Designing a minibinder against a DUF6841 protein

The surface this binder covers combines one side of a helix, several strands and their neighbouring loops, with hydrophobic side chains lying among charged and polar ones. It belongs to a DUF6841 domain-containing protein from Sphingomonadaceae.

Target sequence: MTNQNSVAEIETLLRDYIDLFSAGDFETAVASYHLPFSWIIGPTIATAFTADEFIDKMNAMRNGLLEQDFLRSELVSCTVRMLGEHAALAGVEVARHYAGGREKEITGGTYIVHGDGTNWRLASIIGHPLSEIVSA

The starting design, a helical minibinder of 90 residues: DEDEDLDEEEKEDIEKAIRFLKYYFAFLGVNPENEDELEELLDKLAEKYGNFGPIEDFINFFGFGGYIRSLRLFERYLERRRRRRRRRRR

Here is the predicted structure of the unmutated complex.
Amino acid sequence: MTNQNSVAEIETLLRDYIDLFSAGDFETAVASYHLPFSWIIGPTIATAFTADEFIDKMNAMRNGLLEQDFLRSELVSCTVRMLGEHAALAGVEVARHYAGGREKEITGGTYIVHGDGTNWRLASIIGHPLSEIVSA
Amino acid sequence: DEDEDLDEEEKEDIEKAIRFLKYYFAFLGVNPENEDELEELLDKLAEKYGNFGPIEDFINFFGFGGYIRSLRLFERYLERRRRRRRRRRR
């Protein structure tokens, strides 16, 4: 029961974030994040230490997508594996939709999610093949 | 000069690649001010990790597939530019 409630809360957290990304509302979205937050992408780690840094980095990425006629992101799947009562792995499959009949792009990875007893927040993300998402 | 061989579509692709690479480096906290500084950053990246490897990981993670063609053209453009600079230094 408690584990099911946490899973549902984490799924909602990610769905709400994906909608905020689509809208470009990173002022609101940053509250869903633990700072510092790190993107682990291949051999590279990028980190945002402040809300302003997070917002700037996310705006830069969204601007790059908008130049390619980005419309919105869709959370296709979210696979939550609880790691005790205060942490989880949330594997996500995200579809990015583009205008002009352009084929959508599927991307994703695994968020490390942290619960402090009151709030769940995204602590980092690891980019990796979708086939490597850890099962629930 | 290598620019005299570029048509308008190729010039547009090079500009598109430069804009993308500025987003990429800004994401990493680095802001090249001109094409020479950008080339220096790319050389350092290639020296450390191999040619464009981390940029490709970034593209795949964020869904920047629409920049692939432009980046390939830009890579060829930079290679021709390097060859011309080496010849001038003789």

Every structure and binding outcome described here is computed, and none is measured. Each design adds mutations to the incumbent, the best binder so far, and is compared with it.

1. What happens when two binder glycines gain side chains, through G63V and G66S? Prediction: affinity is lower, and the starting design remains the incumbent. In a binder loop, G63 makes a backbone hydrogen bond to target Y98; valine loses it and rests against target E105 and T107. In helix 4, S66 adds a hydrogen bond to target Q68. The loop may need a conformation that glycine adopts more easily than valine, though neither mutation is tested alone.

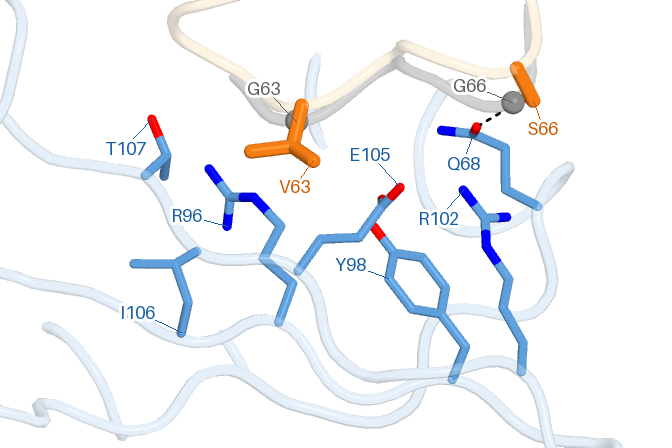
G63V and G66S near target Q68, Y98, E105 and T107, with old side chains gray, new ones orange and target residues blue. These views use one predicted model apiece and draw its polar contacts as dashes; only those that persist from model to model count as bonds in the text.

2. How does helix 1 respond to Y23F with L28M? Prediction: the pair is tolerated, but the incumbent stays. Without its hydroxyl, residue 23 loses a hydrogen bond to target E67 and settles against target A60 and M61. Methionine packs against target T44 and A46, which leucine only grazes, and binder F62 gains contact with target W39. Added packing may offset the lost bond.

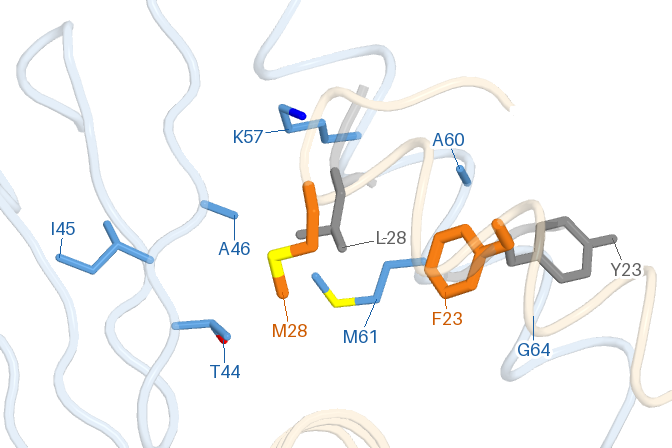
Y23F and L28M beside target T44, A46, A60 and M61.

3. Does R86H, toward the end of helix 4, matter? Prediction: affinity is essentially unchanged, and the mutation is not kept. Neither arginine nor histidine makes lasting contact with the target, which probably explains why this positive charge is dispensable.

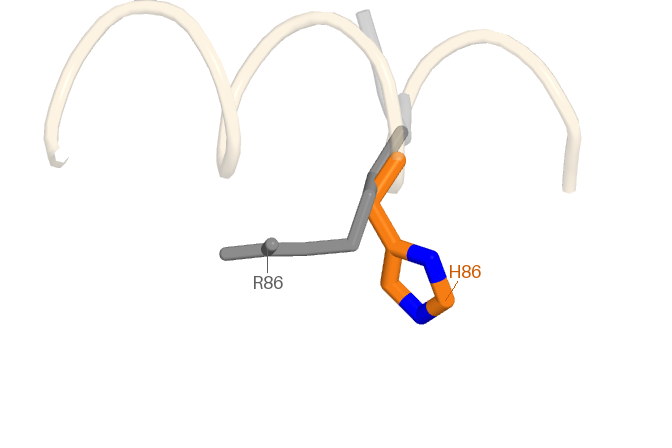
R86H, with no target residue near enough to show.

4. What about L28F in helix 1 with Y67Q in helix 4? Prediction: the design binds about as well as the incumbent, which stays. F28 lies against target T44 and A46, and binder Y49 also reaches T44. Glutamine at 67 keeps the contact with target Q68 but gives up tyrosine's packing and hydrogen bond at the backbone of target G64. The changes could cancel, or both could be unimportant.

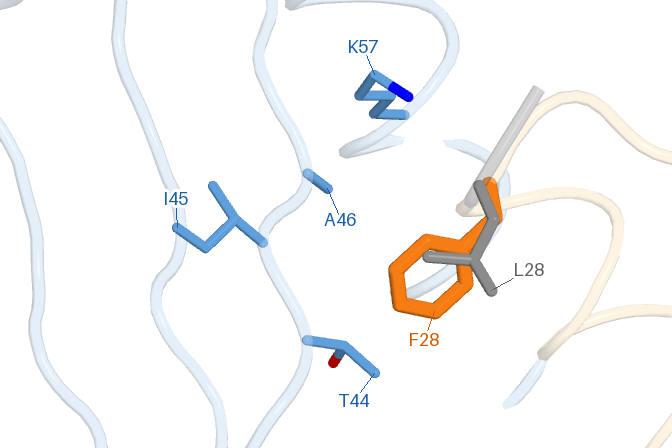
L28F beside target T44, I45, A46 and K57.

5. Does exchanging one positive side chain for another, K22R, make a difference? Prediction: the mutation is neutral for binding and is left behind. This helix 1 position keeps its charge, and neither side chain engages the target consistently.

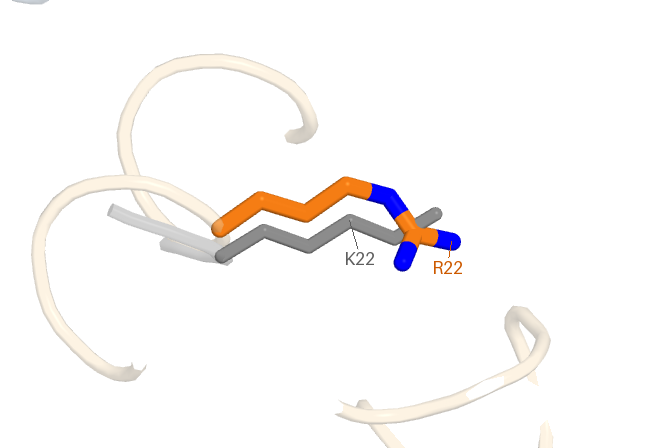
K22R, with no target residue within drawing range.

6. What does L28F do on its own? Prediction: affinity stays about level, so the incumbent keeps leucine. The ring covers target T44, I45 and A46, where leucine makes only glancing contact, yet the extra packing brings no clear benefit. This suggests that Y67Q costs little in design 4, since there seems to be no gain for it to cancel.

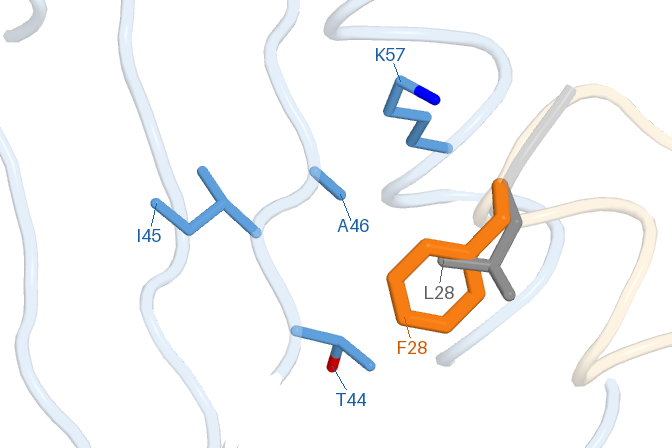
L28F with target T44, I45, A46 and K57 around it.

7. Suppose F58I in helix 3 is combined with G65S in helix 4: what follows? Prediction: the pair strengthens binding, and this design becomes the incumbent. Residue 58 moves its packing from target M61 to target I41, which binder F62 stops touching. Serine keeps glycine's backbone hydrogen bond to target E105 and adds another to the same residue. A hydroxyl suits a carboxylate, and isoleucine suits an aliphatic neighbour, so either mutation or both could be responsible.

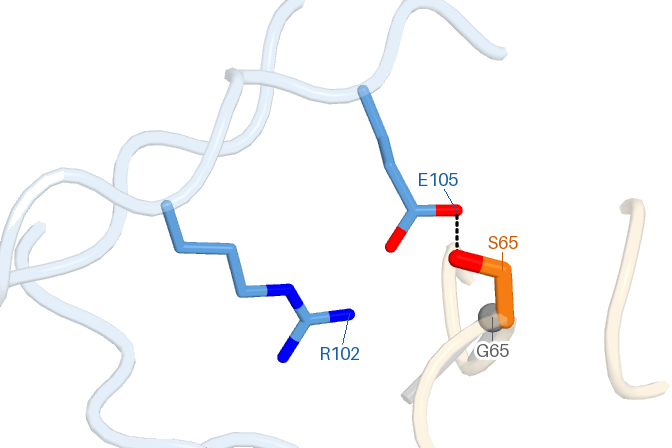
G65S beside target R102 and E105.

8. With F58I and G65S in place, what does D57A do in helix 3? Prediction: affinity decreases, and aspartate is retained. The aspartate sits against G42 in a target loop, whereas alanine touches target I41. No hydrogen bond or salt bridge to the target is lost, so the contacts do not readily explain the decline.

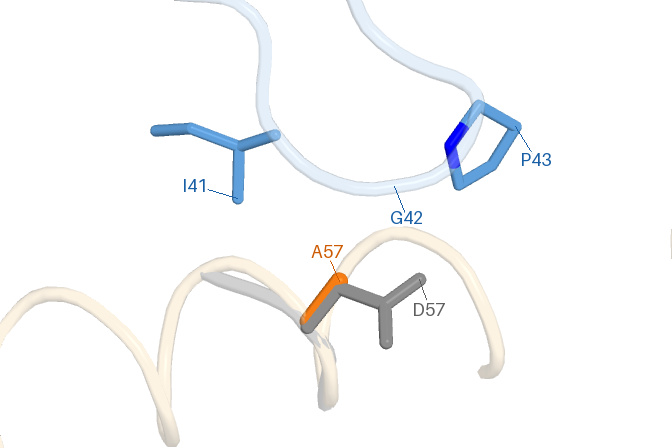
D57A near target I41, G42 and P43.

9. What if two phenylalanines change together, F27Y in helix 1 and F61I in helix 3? Prediction: the design binds far worse and is discarded. Tyrosine keeps most of the contacts of F27, losing its packing against target K57, but brings a hydroxyl into the hydrophobic surroundings of target W39 and M61. Isoleucine at 61 keeps the backbone hydrogen bond to target T107 but no longer reaches target I41 or I125. Binder N60 also loses its bond to T107, while binder F62 regains I41. A poorly accommodated hydroxyl and an underfilled hydrophobic site are both plausible causes.

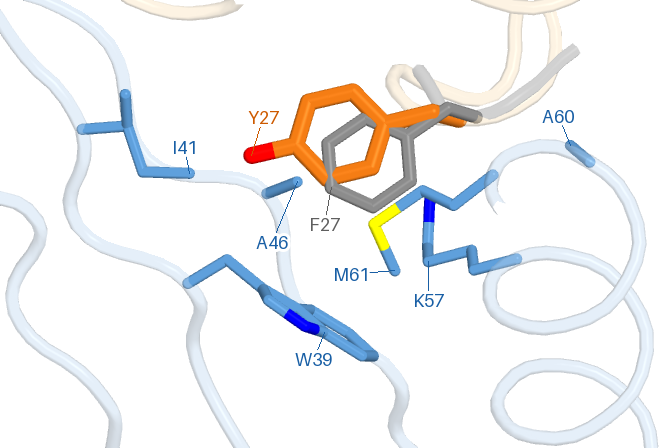
F27Y among target W39, A46, K57 and M61.

10. How does a charge reversal in helix 1, K16E, fare? Prediction: it is tolerated, with no gain to displace the incumbent. Lysine and glutamate alike only brush target Q68, so the position is probably too peripheral for its charge to count.

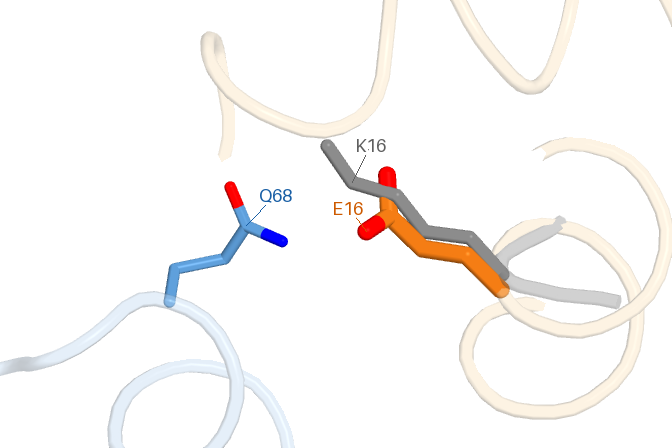
K16E near target Q68.

11. What comes of Y49M in helix 2? Prediction: it weakens binding, so tyrosine stays. The aromatic ring rests on target P43, while methionine finds no stable partner on the target. Aromatic faces pack well against proline rings, and a flexible chain is apparently a poor substitute here.

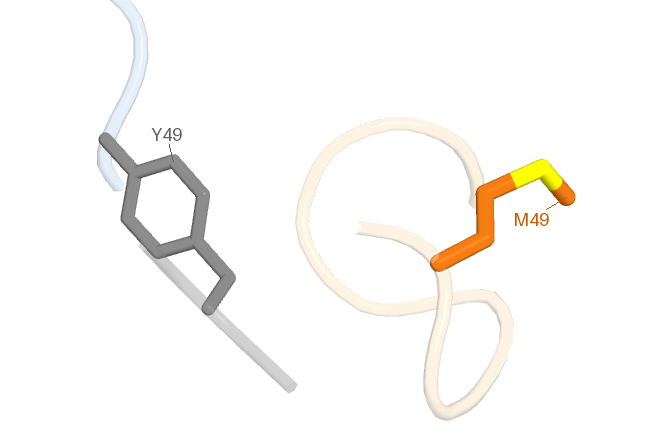
Y49M, with the old binder overlaid on the new pose and no target residue close enough to draw.

12. What is the effect of F27D alone? Prediction: it is severely damaging to binding and is rejected. F27 nestles among target W39, A46, K57 and M61, with a backbone hydrogen bond to K57. With aspartate, the binder cannot be placed reliably on the target, so no new contacts can be read. The likely cost is losing a large hydrophobic ring while bringing a charge into a mostly nonpolar site.

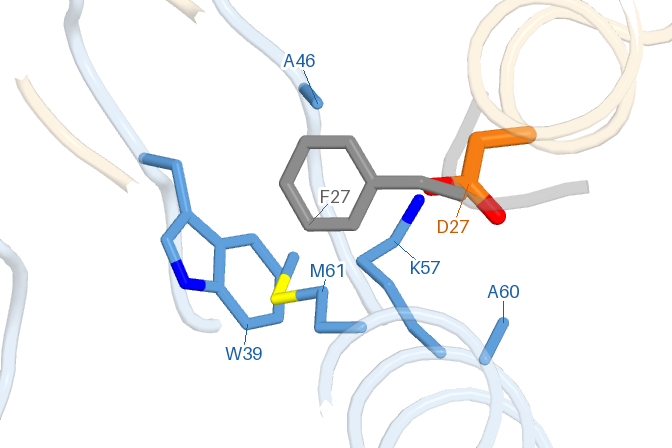
F27D with target W39, A46, K57, A60 and M61.

13. How does Y23F behave when paired with G66E? Prediction: affinity is lower, and neither mutation is carried forward. E66 forms a salt bridge with target R102, but F23 loses the hydrogen bond to target E67 and the contact with target A60. Binder Y67 also loses its packing and hydrogen bond at target G64. Because Y23F is tolerated in design 2, suspicion falls on glutamate disturbing its neighbour, although the different backgrounds leave that uncertain.

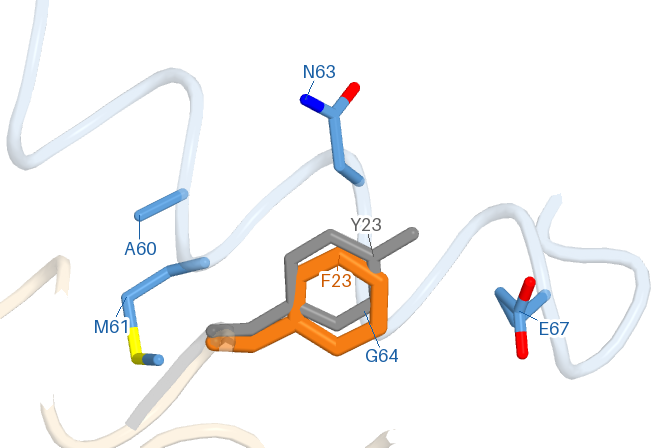
Y23F beside target A60, N63, G64 and E67.

14. What happens when F62E puts an acid in helix 3? Prediction: affinity decreases sharply, and the incumbent stands. Glutamate preserves the contact with target M61 and the backbone hydrogen bond to target R96, and even adds a salt bridge to R96. Elsewhere, binder F61 gains target G108 and binder Y23 loses target A60. The ion pair probably cannot repay the cost of replacing a hydrophobic ring with a charge beside methionine.

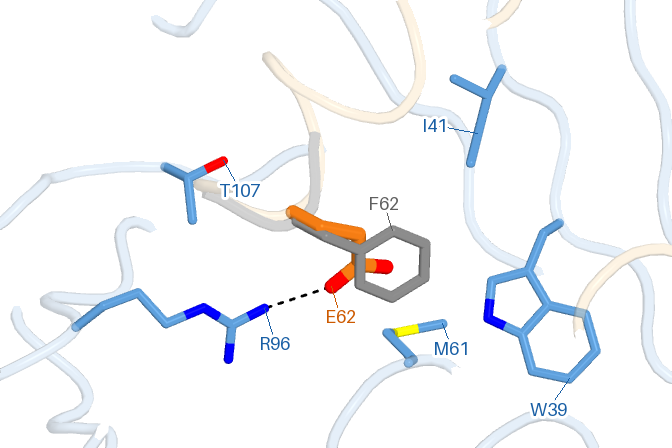
F62E among target W39, I41, M61, R96 and T107.

15. And F64L, at the start of helix 4? Prediction: it is advantageous for binding, and the design becomes the incumbent. Leucine keeps the packing against target G64 and L65 while giving up target M61. Binder Y67 gains a hydrogen bond to target E67, and binder D57 leaves target G42, so that contact seems inessential. The smaller hydrophobic side chain may let helix 4 seat more comfortably against the target helix.

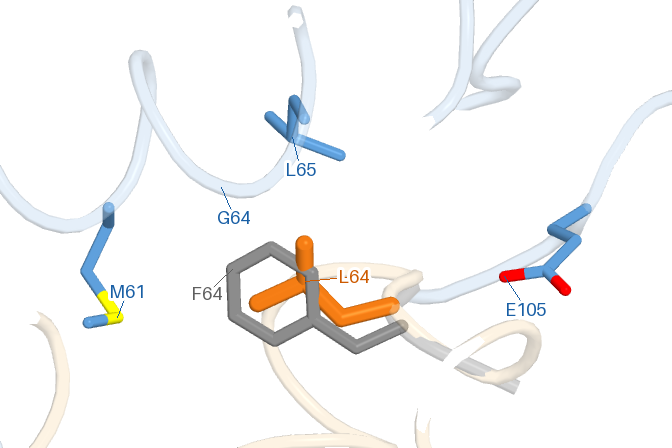
F64L near target M61, G64, L65 and E105.

16. What if two loop glycines take on charges, through G29E and G63R? Prediction: the pair greatly weakens binding and is dropped. In the incumbent, G29 skims target K57 and G63 makes its backbone hydrogen bond to target Y98. The mutant has no trustworthy modelled arrangement on the target. Together with design 1, this points to a need for glycine at 63, but a second mutation clouds both cases.

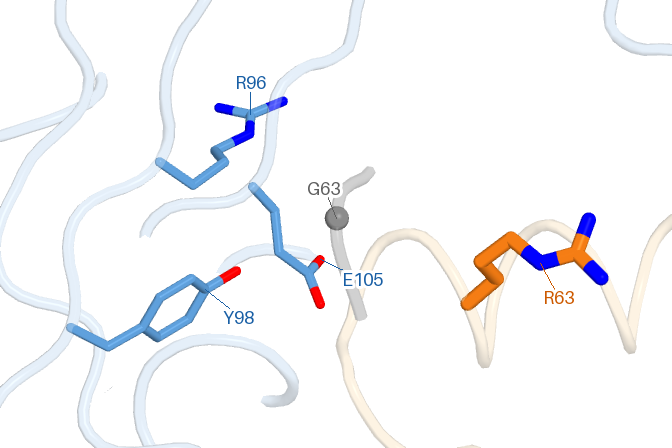
G63R, with the variant overlaid on the earlier design's pose, near target R96, Y98 and E105.

17. Do N51G in a loop and R82Y in helix 4 alter anything? Prediction: affinity is much the same, and the incumbent holds. Neither position has a persistent contact with the target before or after mutation, so there is probably little at the interface for them to change.

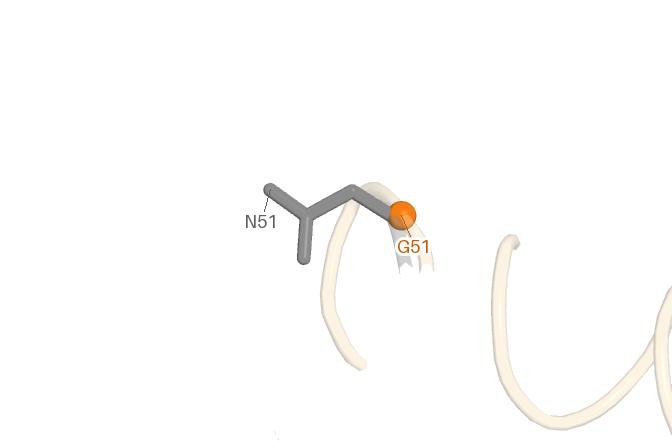
N51G, with no target residue close enough to appear.

The best overall is design 15, which carries F58I, F64L and G65S and is predicted to bind far better than the starting design, with a confidently modelled interface.

Its sequence: DEDEDLDEEEKEDIEKAIRFLKYYFAFLGVNPENEDELEELLDKLAEKYGNFGPIEDIINFFGLSGYIRSLRLFERYLERRRRRRRRRRR

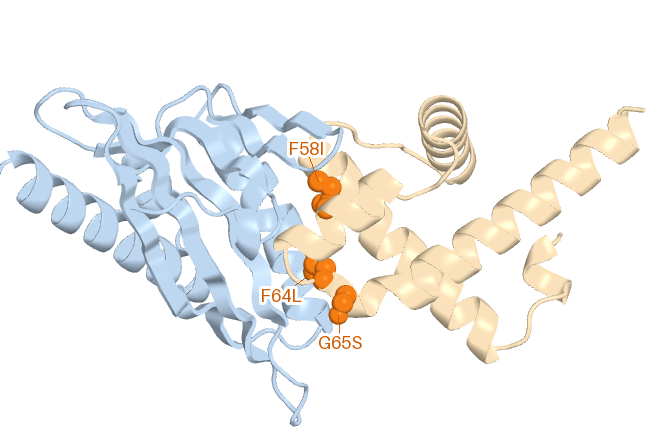
The whole final complex, with the target pale blue, the binder pale orange and the side chains that differ from the start as orange spheres.

What, then, does this target want from a binder? The predictions favor a hydrophobic centre: binder F27 against target W39, A46 and M61, binder F61 against target I41 and I125, and binder F62 against target M61. Bigger is not always preferred. Leucine outperforms phenylalanine at binder position 64, and isoleucine at 58 is favored in combination with serine at 65, which hydrogen bonds to target R102 and E105 in the final model.

Around that centre, the predictions favor keeping binder Y49 on target P43, aspartate at 57 and, less certainly, glycine at 63. Binder R19, Y23 and Y67 supply polar contacts to target E67, though R19 is untested and each tyrosine is replaceable in one paired design. The substitutions tried at binder positions 16, 22, 28, 51, 82 and 86 make little difference. Above all, the predictions argue against acids at 27 and 62, and against trusting a new contact for its own sake: both designs that add a salt bridge are predicted to bind worse.